# Reworking a helical minibinder on the loops of a BspA protein

The surface this binder covers is a patch of loops on a BspA family leucine-rich repeat surface protein from Helicobacter, possibly a single domain of it. The patch mixes small and polar residues with acidic side chains, a tyrosine and a tryptophan. The binder has 78 residues and meets it with two helices.

Target sequence: MKVTKKHIPKSNEELKALLEDTSMHLGGIDISAITDLSQVFAGSTRENFEGLETWDVSHVINMYGIFANATCLNHDISNWDVSRVEDMSDMFAGCDNLTAYPRWYRAWG

Starting binder: MSPRERLIARLKRFLRFTQRHLVQSKAQLAAAQRKLAQSSSGKERRAARRYIVMFRQSIVNHTARIAMLKRMIAELEA

Here is the predicted structure of the unmutated complex.
């Protein structure tokens, strides 16, 4: 375990506010309290997504538009356990730099 | 439940999601428009304009998807 979790946002809105700092390493965020990741990176200008792969998303229900128009996203999140996700529609809409979708991605949700 | 009935149920679920997303996008567009009207900062105004474009496109896409899903469901139920 290489990165200490320093932030424990309690809601989608708190996470969005935290993510306004596009220079913060994503590995410092503990998302255990959040089942709704919808649109948390929507429209983000963030260039560096390091640490995103460390997020434990096994409890997440909603990923609607999580990376919609995050134009610089090109990061491998194939390790994510999305088995509980009910809505992943438009997850990568407008991700022009993404070279491959994760194998688990379902375009229809 | 038959395979046909399962497909209809799946399409209806996706229709409900898309209808909710359309309502969301309209609210997000209105919020971005208010931010643009209230902002004195050039940086904040540029960001608001970017979000307005994004949510307008989202509304168009969701509206078209709703129409498509309704058509597909009607054909399967006929």
């Amino acid at each position: 375990m290489k990165v200490t979790k320093k932030h424990i946002p309690k809601s989608n809105e708190e996470l969005k506010a935290l993510l306004e700092d596009t220079s913060m390493h994503l590995g410092g965020i503990d998302i255990s309290a959040i089942t709704d990741l919808s649109q948390v990176f929507a429209g983000s200008t963030r260039e560096n997504f390091e640490g995103l792969e460390t997020w434990d998303v096994s409890h997440v229900i909603n990923m609607y538009g999580i990376f919609a128009n995050a134009t610089c996203l090109n990061h491998d999140i194939s390790n994510w356990d999305v088995s509980r996700v009910e809505d992943m529609s438009d997850m990568f809409a407008g991700c022009d730099n993404l070279t491959a979708y994760p194998r688990w991605y379902r375009a229809w949700g | 439940m038959s395979p046909r009935e399962r497909l209809i149920a799946r399409l209806k679920r996706f229709l409900r999601f898309t209808q909710r997303h359309l309502v969301q996008s309209k609210a997000q567009l209105a919020a971005a428009q208010r931010k643009l009207a209230q902002s004195s900062s050039g940086k904040e105004r540029r960001a608001a304009r970017r979000y307005i474009v994004m949510f307008r496109q989202s509304i168009v896409n969701h509206t078209a998807r709703i129409a498509m899903l309704k058509r597909m469901i009607a054909e399967l139920e006929a």

All structures and binding effects here come from computation, not from measurements at the bench. Each mutant is compared with the parent sequence, meaning the best design so far, and every replacement is in the binder.

## The surface around target Tyr64 and Gly43

The binder is changed by His21→Val + Tyr51→Leu, and what follows is a large predicted impairment of binding. In the parent, His21 on helix 1 rests against target Tyr64 and hydrogen-bonds to target Asp87, while Tyr51 on helix 2 covers target Gly43. The mutant has no reliable pose. Valine cannot supply that hydrogen bond, but either replacement could be responsible, and neither is kept.

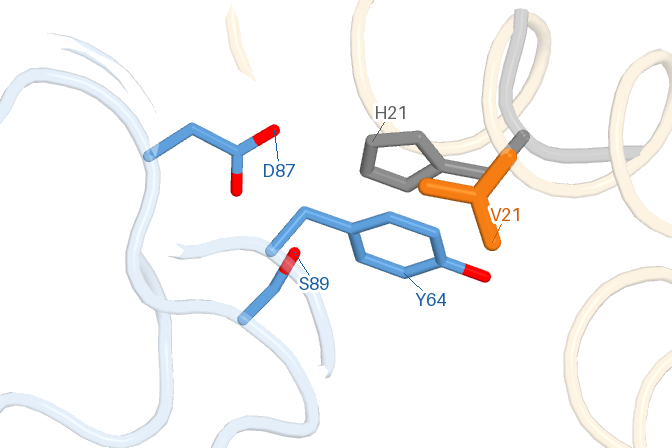
His21→Val overlaid on the parent's pose near target Tyr64, Asp87 and Ser89, with the old side chain gray, the new one orange and target residues blue. The close-ups each come from a single predicted structure, whose polar contacts are dashed; the text goes by what most predictions agree on, which may be fewer bonds.

Here's my read on Gln24→Trp + Arg50→Gln: probably a large loss in affinity. Gln24 on helix 1 only grazes target Gln39 and Tyr64, and Arg50 on helix 2 only grazes target Gly43 and Thr45, yet the mutant cannot be placed with confidence. Such light contacts don't explain the result, though tryptophan may be too bulky here. The parent stays.

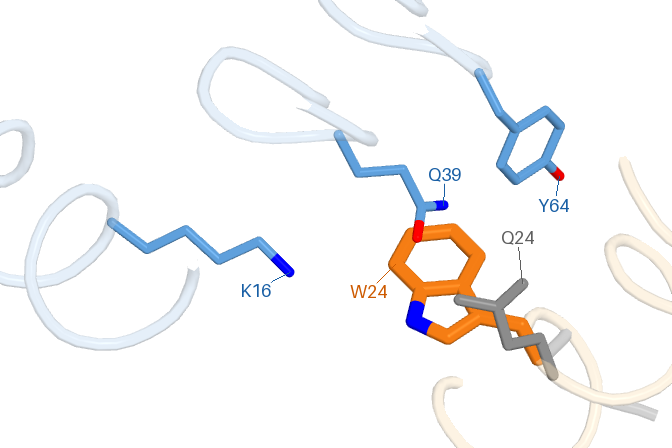
Gln24→Trp overlaid on the parent's pose, with target Lys16, Gln39 and Tyr64.

The Gln24→Met mutant's engagement with the target likely fades. Methionine settles against target Tyr64, which glutamine only brushes, but binder Met54 loses its contact with target Gly43. A local gain in packing seems to come at a cost on the other helix, and Gln24 is retained.

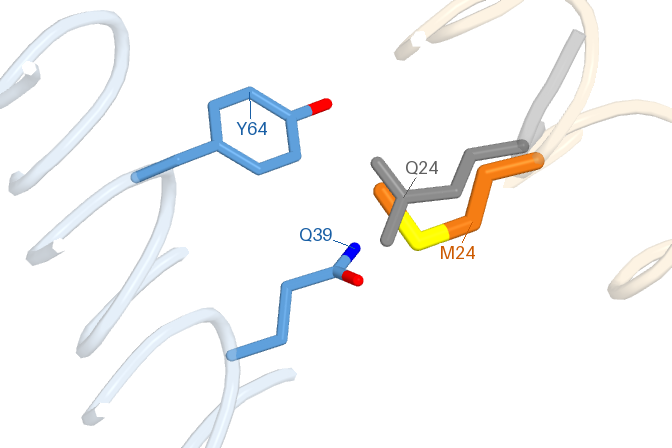
Gln24→Met beside target Gln39 and Tyr64.

## Aromatic side chains along the two helices

With Phe14→Leu + Phe55→His, the prediction is a severe impairment of binding. Phe14 on helix 1 lies against target Ser89 and Trp108, whereas leucine hardly reaches Trp108. On helix 2, residue 55 skims target Gln39 either way. The pose shifts, and binder Met72 comes off target Trp108. The more polar histidine might disturb the binder's own packing, but this pair cannot separate the effects. Both are dropped.

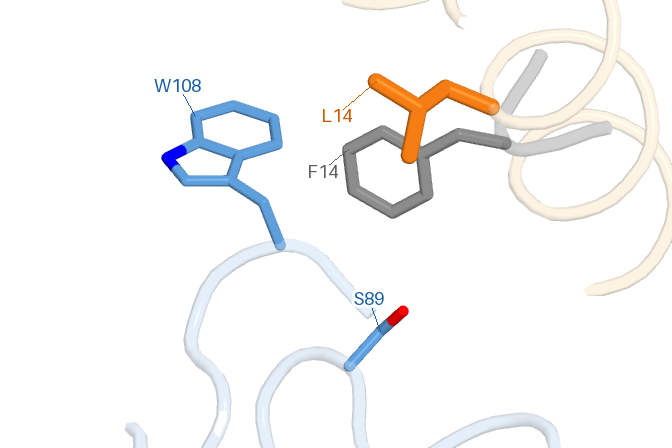
Phe14→Leu with target Ser89 and Trp108.

My read on Phe17→Asn is a probable gain in affinity. The helix 1 phenylalanine presses against target Glu86 and Asp87, while asparagine just brushes Asp87. Binder Gln24 gains a hydrogen bond to target Gln39, although binder Met72 leaves target Trp108. I infer that a large aromatic ring fits poorly against this acidic loop. Asn17 enters the parent sequence.

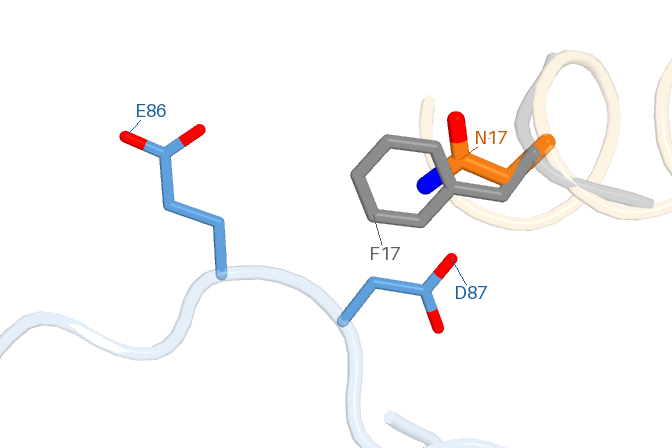
Phe17→Asn next to target Glu86 and Asp87.

The Phe14→Tyr + Ser58→Trp mutant's engagement likely intensifies. Residue 14 stays against target Trp108. Ser58 on helix 2 has no lasting target contact, but tryptophan spreads over target Gln39, Ala42 and Ala68 and hydrogen-bonds to target Asn69. Indole suits such a site, offering a broad nonpolar face and an NH donor.

Binder Gln24 loses its bond to target Gln39, and binder Tyr51 leaves target Gly43. The new contacts point toward Trp58, though this mutant alone cannot assign credit. Both replacements are carried forward.

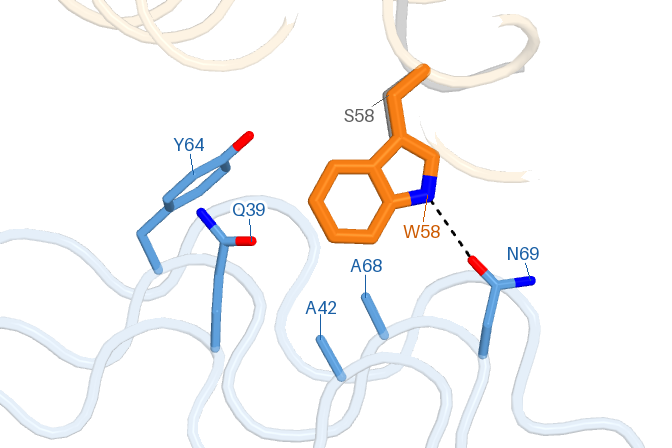
Ser58→Trp among target Gln39, Ala42, Tyr64, Ala68 and Asn69.

## The rim and beyond

Changing the binder by Arg50→Lys has no net predicted effect. Where arginine skims target Gly43 and Thr45, lysine hydrogen-bonds to the Gly43 backbone, but binder Met54 loses its packing on that same glycine. The two effects may cancel, and the parent keeps arginine.

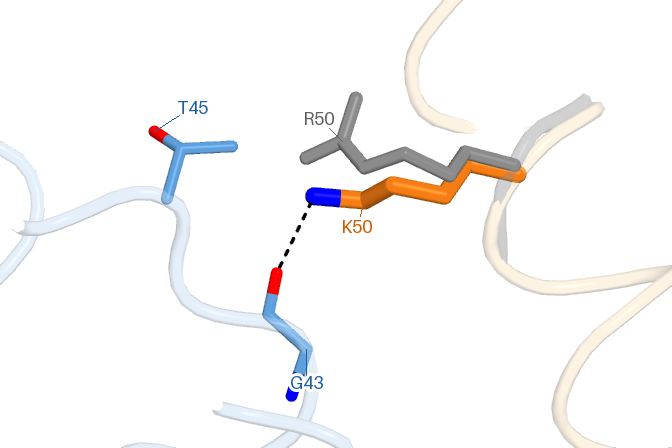
Arg50→Lys near target Gly43 and Thr45.

For Lys35→Arg, I read probably no real difference in affinity. Neither side chain makes a persistent target contact from this helix 1 position, and the positive charge is conserved, so there is little to change. Lys35 stays.

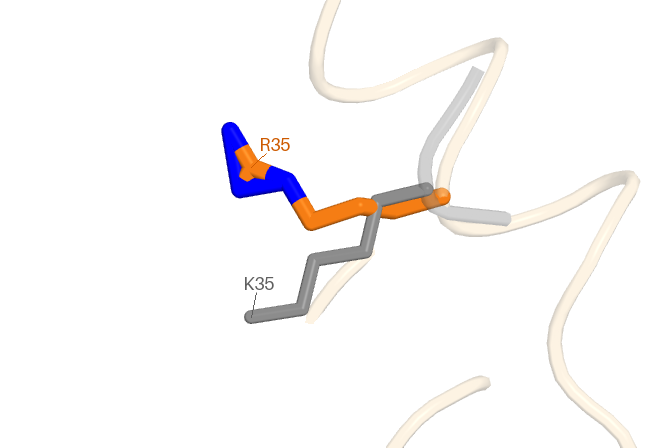
Lys35→Arg, with no target residue close enough to be drawn.

## Helix 1, from target Trp108 to Gln39

The Tyr14→Leu mutant's engagement likely remains steady. Tyrosine rests on target Trp108, while leucine only grazes Trp108 and Gly109, so close aromatic packing looks dispensable here. That casts suspicion on His55 in the earlier Phe14→Leu + Phe55→His mutant, although the parent has since changed. Tyr14 is retained.

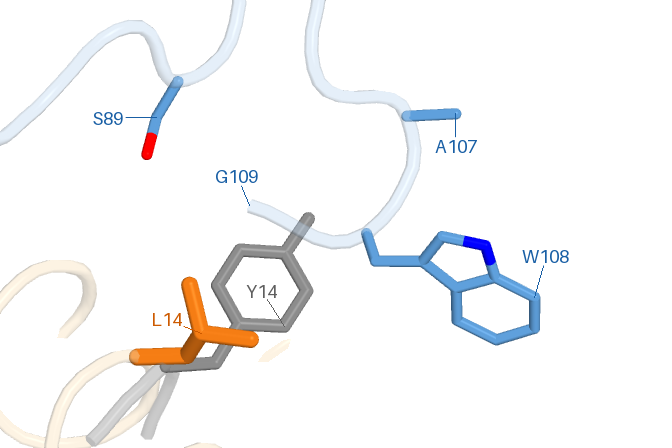
Tyr14→Leu with target Ser89, Ala107, Trp108 and Gly109.

The binder is changed by Arg20→Asn + Gln28→Ile, and predicted binding is heavily impaired. In the parent, Arg20 forms a salt bridge with target Asp87, and Gln28 hydrogen-bonds to target Gln39. The mutant yields no trustworthy pose. Asparagine lacks the charge and isoleucine the amide, so either loss could matter. Neither replacement is adopted.

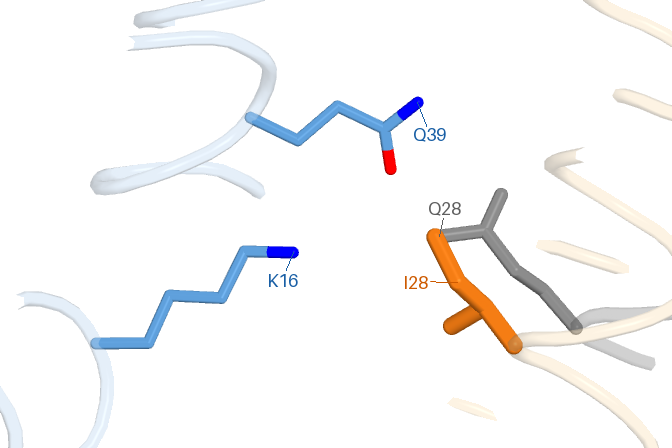
Gln28→Ile near target Lys16 and Gln39.

Here's my read on Asn17→Thr: affinity probably stays about the same. Asparagine brushes target Asp87, and threonine brushes Asp87 and Ser89, while binder Met54 slips off target Gly43. Both small polar residues seem to avoid crowding the loop without adding much. Asn17 remains.

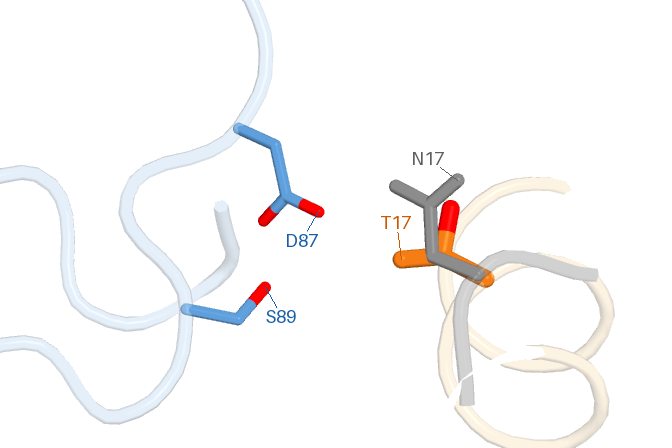
Asn17→Thr beside target Asp87 and Ser89.

With Asn17→Leu, engagement with the target likely strengthens. Leucine makes real packing contact with target Asp87. Binder Leu7 also gains contact with target Trp108, and binder Arg13 hydrogen-bonds to the backbone of target Glu86, although the salt bridge from binder Arg20 to Asp87 disappears.

Size may matter more than polarity at position 17: leucine could fill space that asparagine and threonine leave open, without the bulk of phenylalanine. Leu17 joins the parent sequence.

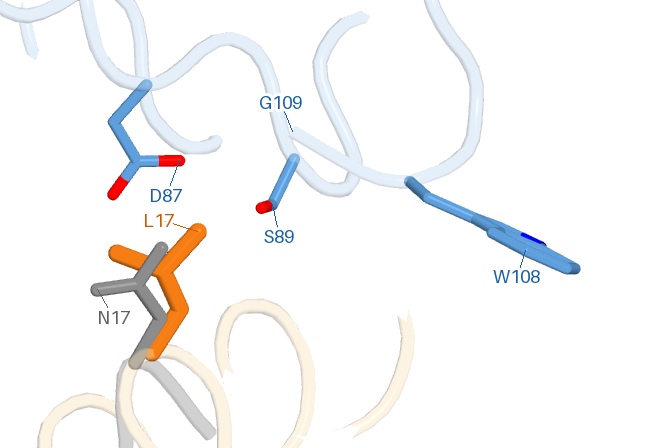
Asn17→Leu with target Asp87, Ser89, Trp108 and Gly109.

Changing the binder by Ala9→Arg + Tyr14→Phe leaves predicted binding essentially unchanged. Residue 9 makes no sustained target contact in either form, and phenylalanine lies on target Trp108 as tyrosine does. The hydroxyl appears to add little. The parent is kept.

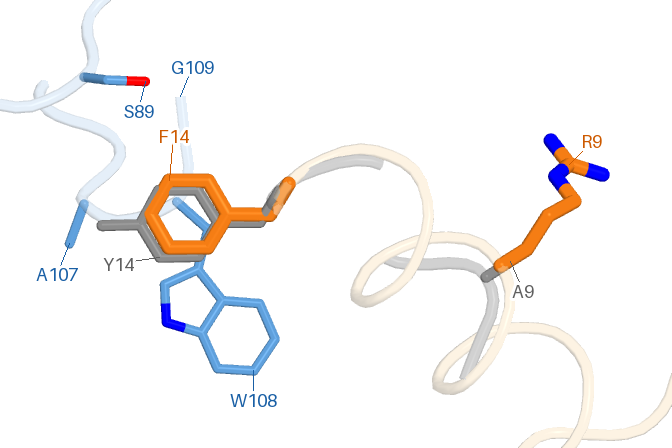
Tyr14→Phe and Ala9→Arg, with target Ser89, Ala107, Trp108 and Gly109.

## The middle of the patch and its Trp108 end

My read on Tyr14→Arg + Trp58→Phe is a probable loss in affinity. Arginine still lies against target Trp108 and adds a hydrogen bond to its backbone. Phenylalanine keeps contact with target Ala68 but gives up tryptophan's packing on Gln39 and Ala42 and its bond to Asn69.

Binder Gln24 and Arg50 gain hydrogen bonds to target Gln39 and the Gly43 backbone, respectively, while binder Leu7 and Arg10 leave target Trp108. I suspect the smaller ring at 58, though Arg14 may contribute. Both are dropped.

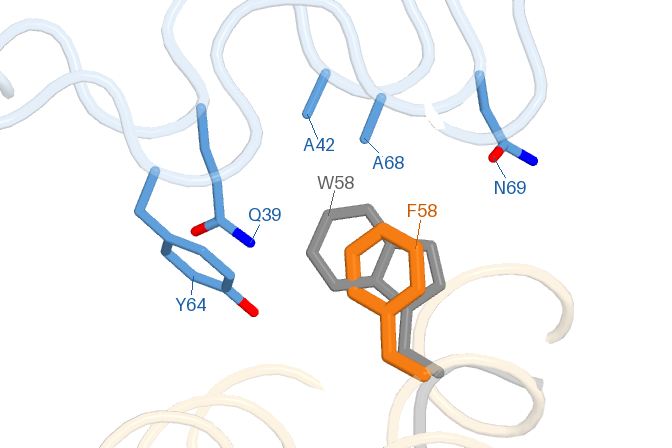
Trp58→Phe among target Gln39, Ala42, Tyr64, Ala68 and Asn69.

The Arg65→Ile mutant's engagement likely fades sharply. Arg65 on helix 2 forms a salt bridge with target Asp90, whereas the short, uncharged isoleucine finds no stable contact. Binder Leu7, Arg10 and Leu11 also come away from target Trp108, suggesting that the salt bridge helps seat this whole end of the binder. Arg65 stays.

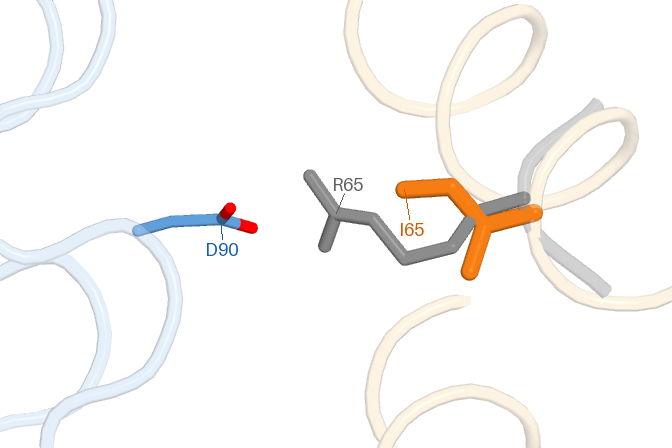
Arg65→Ile near target Asp90.

The binder is changed by Tyr14→Phe alone, with no net effect expected on binding. Either ring rests against target Trp108. This supports the inference that Trp58 supplies the predicted gain of Phe14→Tyr + Ser58→Trp. The parent keeps tyrosine.

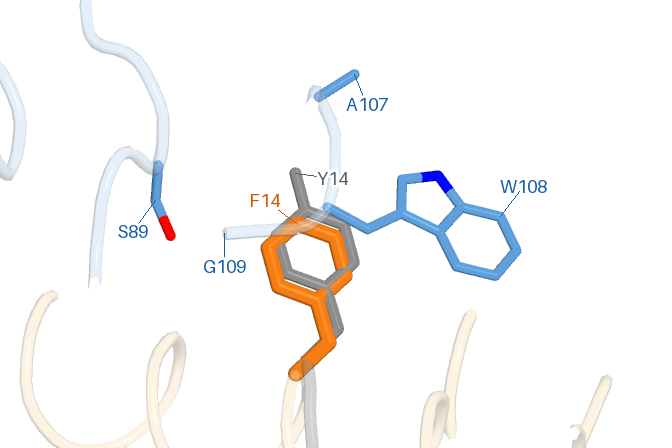
Tyr14→Phe with target Ser89, Ala107, Trp108 and Gly109.

Here's my read on Tyr14→His + Trp58→Met: probably a steep loss in affinity. Histidine keeps the packing on target Trp108 and hydrogen-bonds to its backbone. Methionine leans on target Tyr64 instead of covering Gln39, Ala42 and Ala68, and the bond to Asn69 is gone.

Binder Gln24 bonds to target Gln39 and binder Tyr51 returns to target Gly43, but binder Leu7 and Leu11 leave target Trp108. A flexible chain seems a poor substitute for indole, though His14 is not tested separately. Neither is kept.

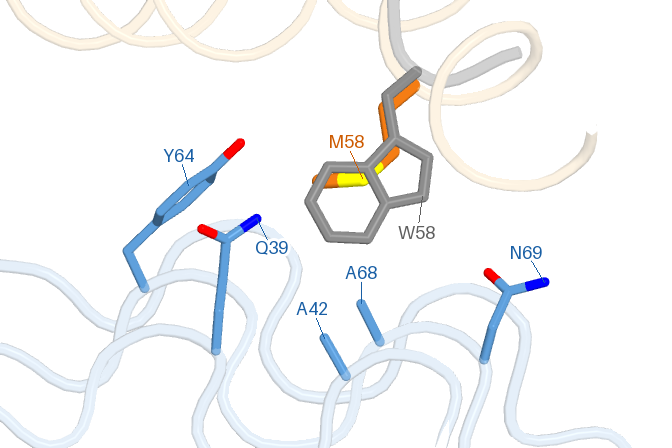
Trp58→Met with target Gln39, Ala42, Tyr64, Ala68 and Asn69.

With His21→Asn, engagement with the target likely weakens drastically. Histidine both rests on target Tyr64 and hydrogen-bonds to target Asp87, and without it no dependable pose emerges. Asparagine can donate a hydrogen bond, so polarity alone seems insufficient, and the ring's shape and reach probably matter. That also fits the earlier mutant containing Val21. His21 stays.

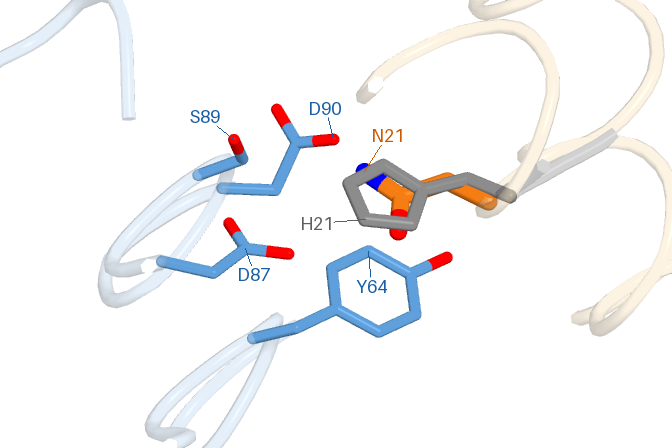
His21→Asn overlaid on the parent's pose, with target Tyr64, Asp87, Ser89 and Asp90.

The binder is changed by Tyr14→Phe + Trp58→Lys, and a large impairment of binding is predicted. Phenylalanine remains on target Trp108, although binder Leu7 loses contact there. Lysine only skims target Tyr64 and Asp90, abandoning tryptophan's site around Gln39, Ala42, Ala68 and Asn69. Since Tyr14→Phe alone makes no real predicted difference in this parent, the loss points to Lys58, whose slim, charged chain presumably cannot cover that surface. The parent stands.

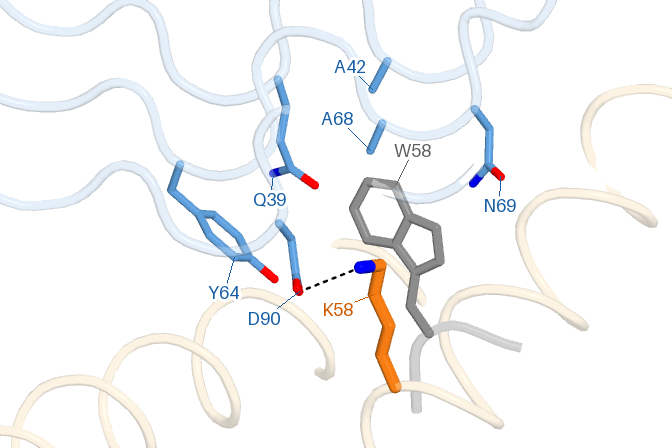
Trp58→Lys with target Gln39, Ala42, Tyr64, Ala68, Asn69 and Asp90.

## What this surface wants from a binder

The best design overall carries Phe14→Tyr + Phe17→Leu + Ser58→Trp. It is predicted to bind far better than the starting binder, with a confidently modelled interface.

Final binder: MSPRERLIARLKRYLRLTQRHLVQSKAQLAAAQRKLAQSSSGKERRAARRYIVMFRQWIVNHTARIAMLKRMIAELEA

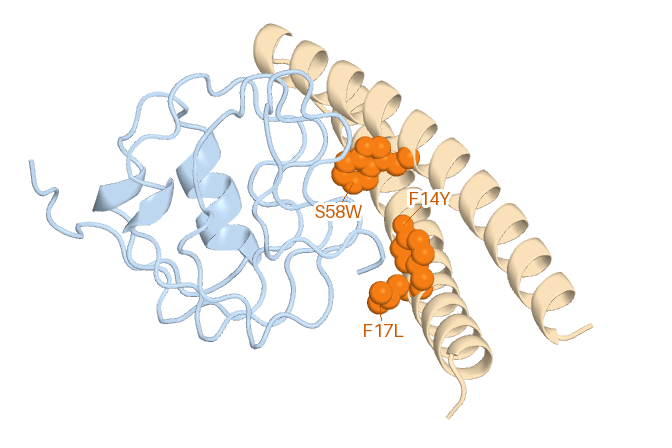
The final complex, with the target pale blue, the binder pale orange and side chains that differ from the start as orange spheres.

On binder helix 2, the predictions favor tryptophan at 58, covering target Gln39, Ala42 and Ala68 and bonding to Asn69, and a long, positive side chain at 65, where arginine pairs with target Asp90. Binder Met54 lies over target Ala42, Gly43 and Asn69, and binder His62 packs against and bonds to target Tyr64, though neither is tested by replacement.

On helix 1, they favor histidine at 21, bridging target Tyr64 and Asp87, and a medium-sized aliphatic residue, leucine, at 17. Binder Gln28 and Arg13 add hydrogen bonds to target Gln39 and the Glu86 backbone. Binder Leu7, Arg10, Leu11 and Tyr14 gather around target Trp108, with position 14 also accepting phenylalanine or leucine.

The predictions argue against phenylalanine at binder position 17, methionine at 24, and giving up His21, Trp58 or Arg65. Be wary, too, of trading established packing for a new contact, since several mutants here gain hydrogen bonds with no gain in predicted affinity.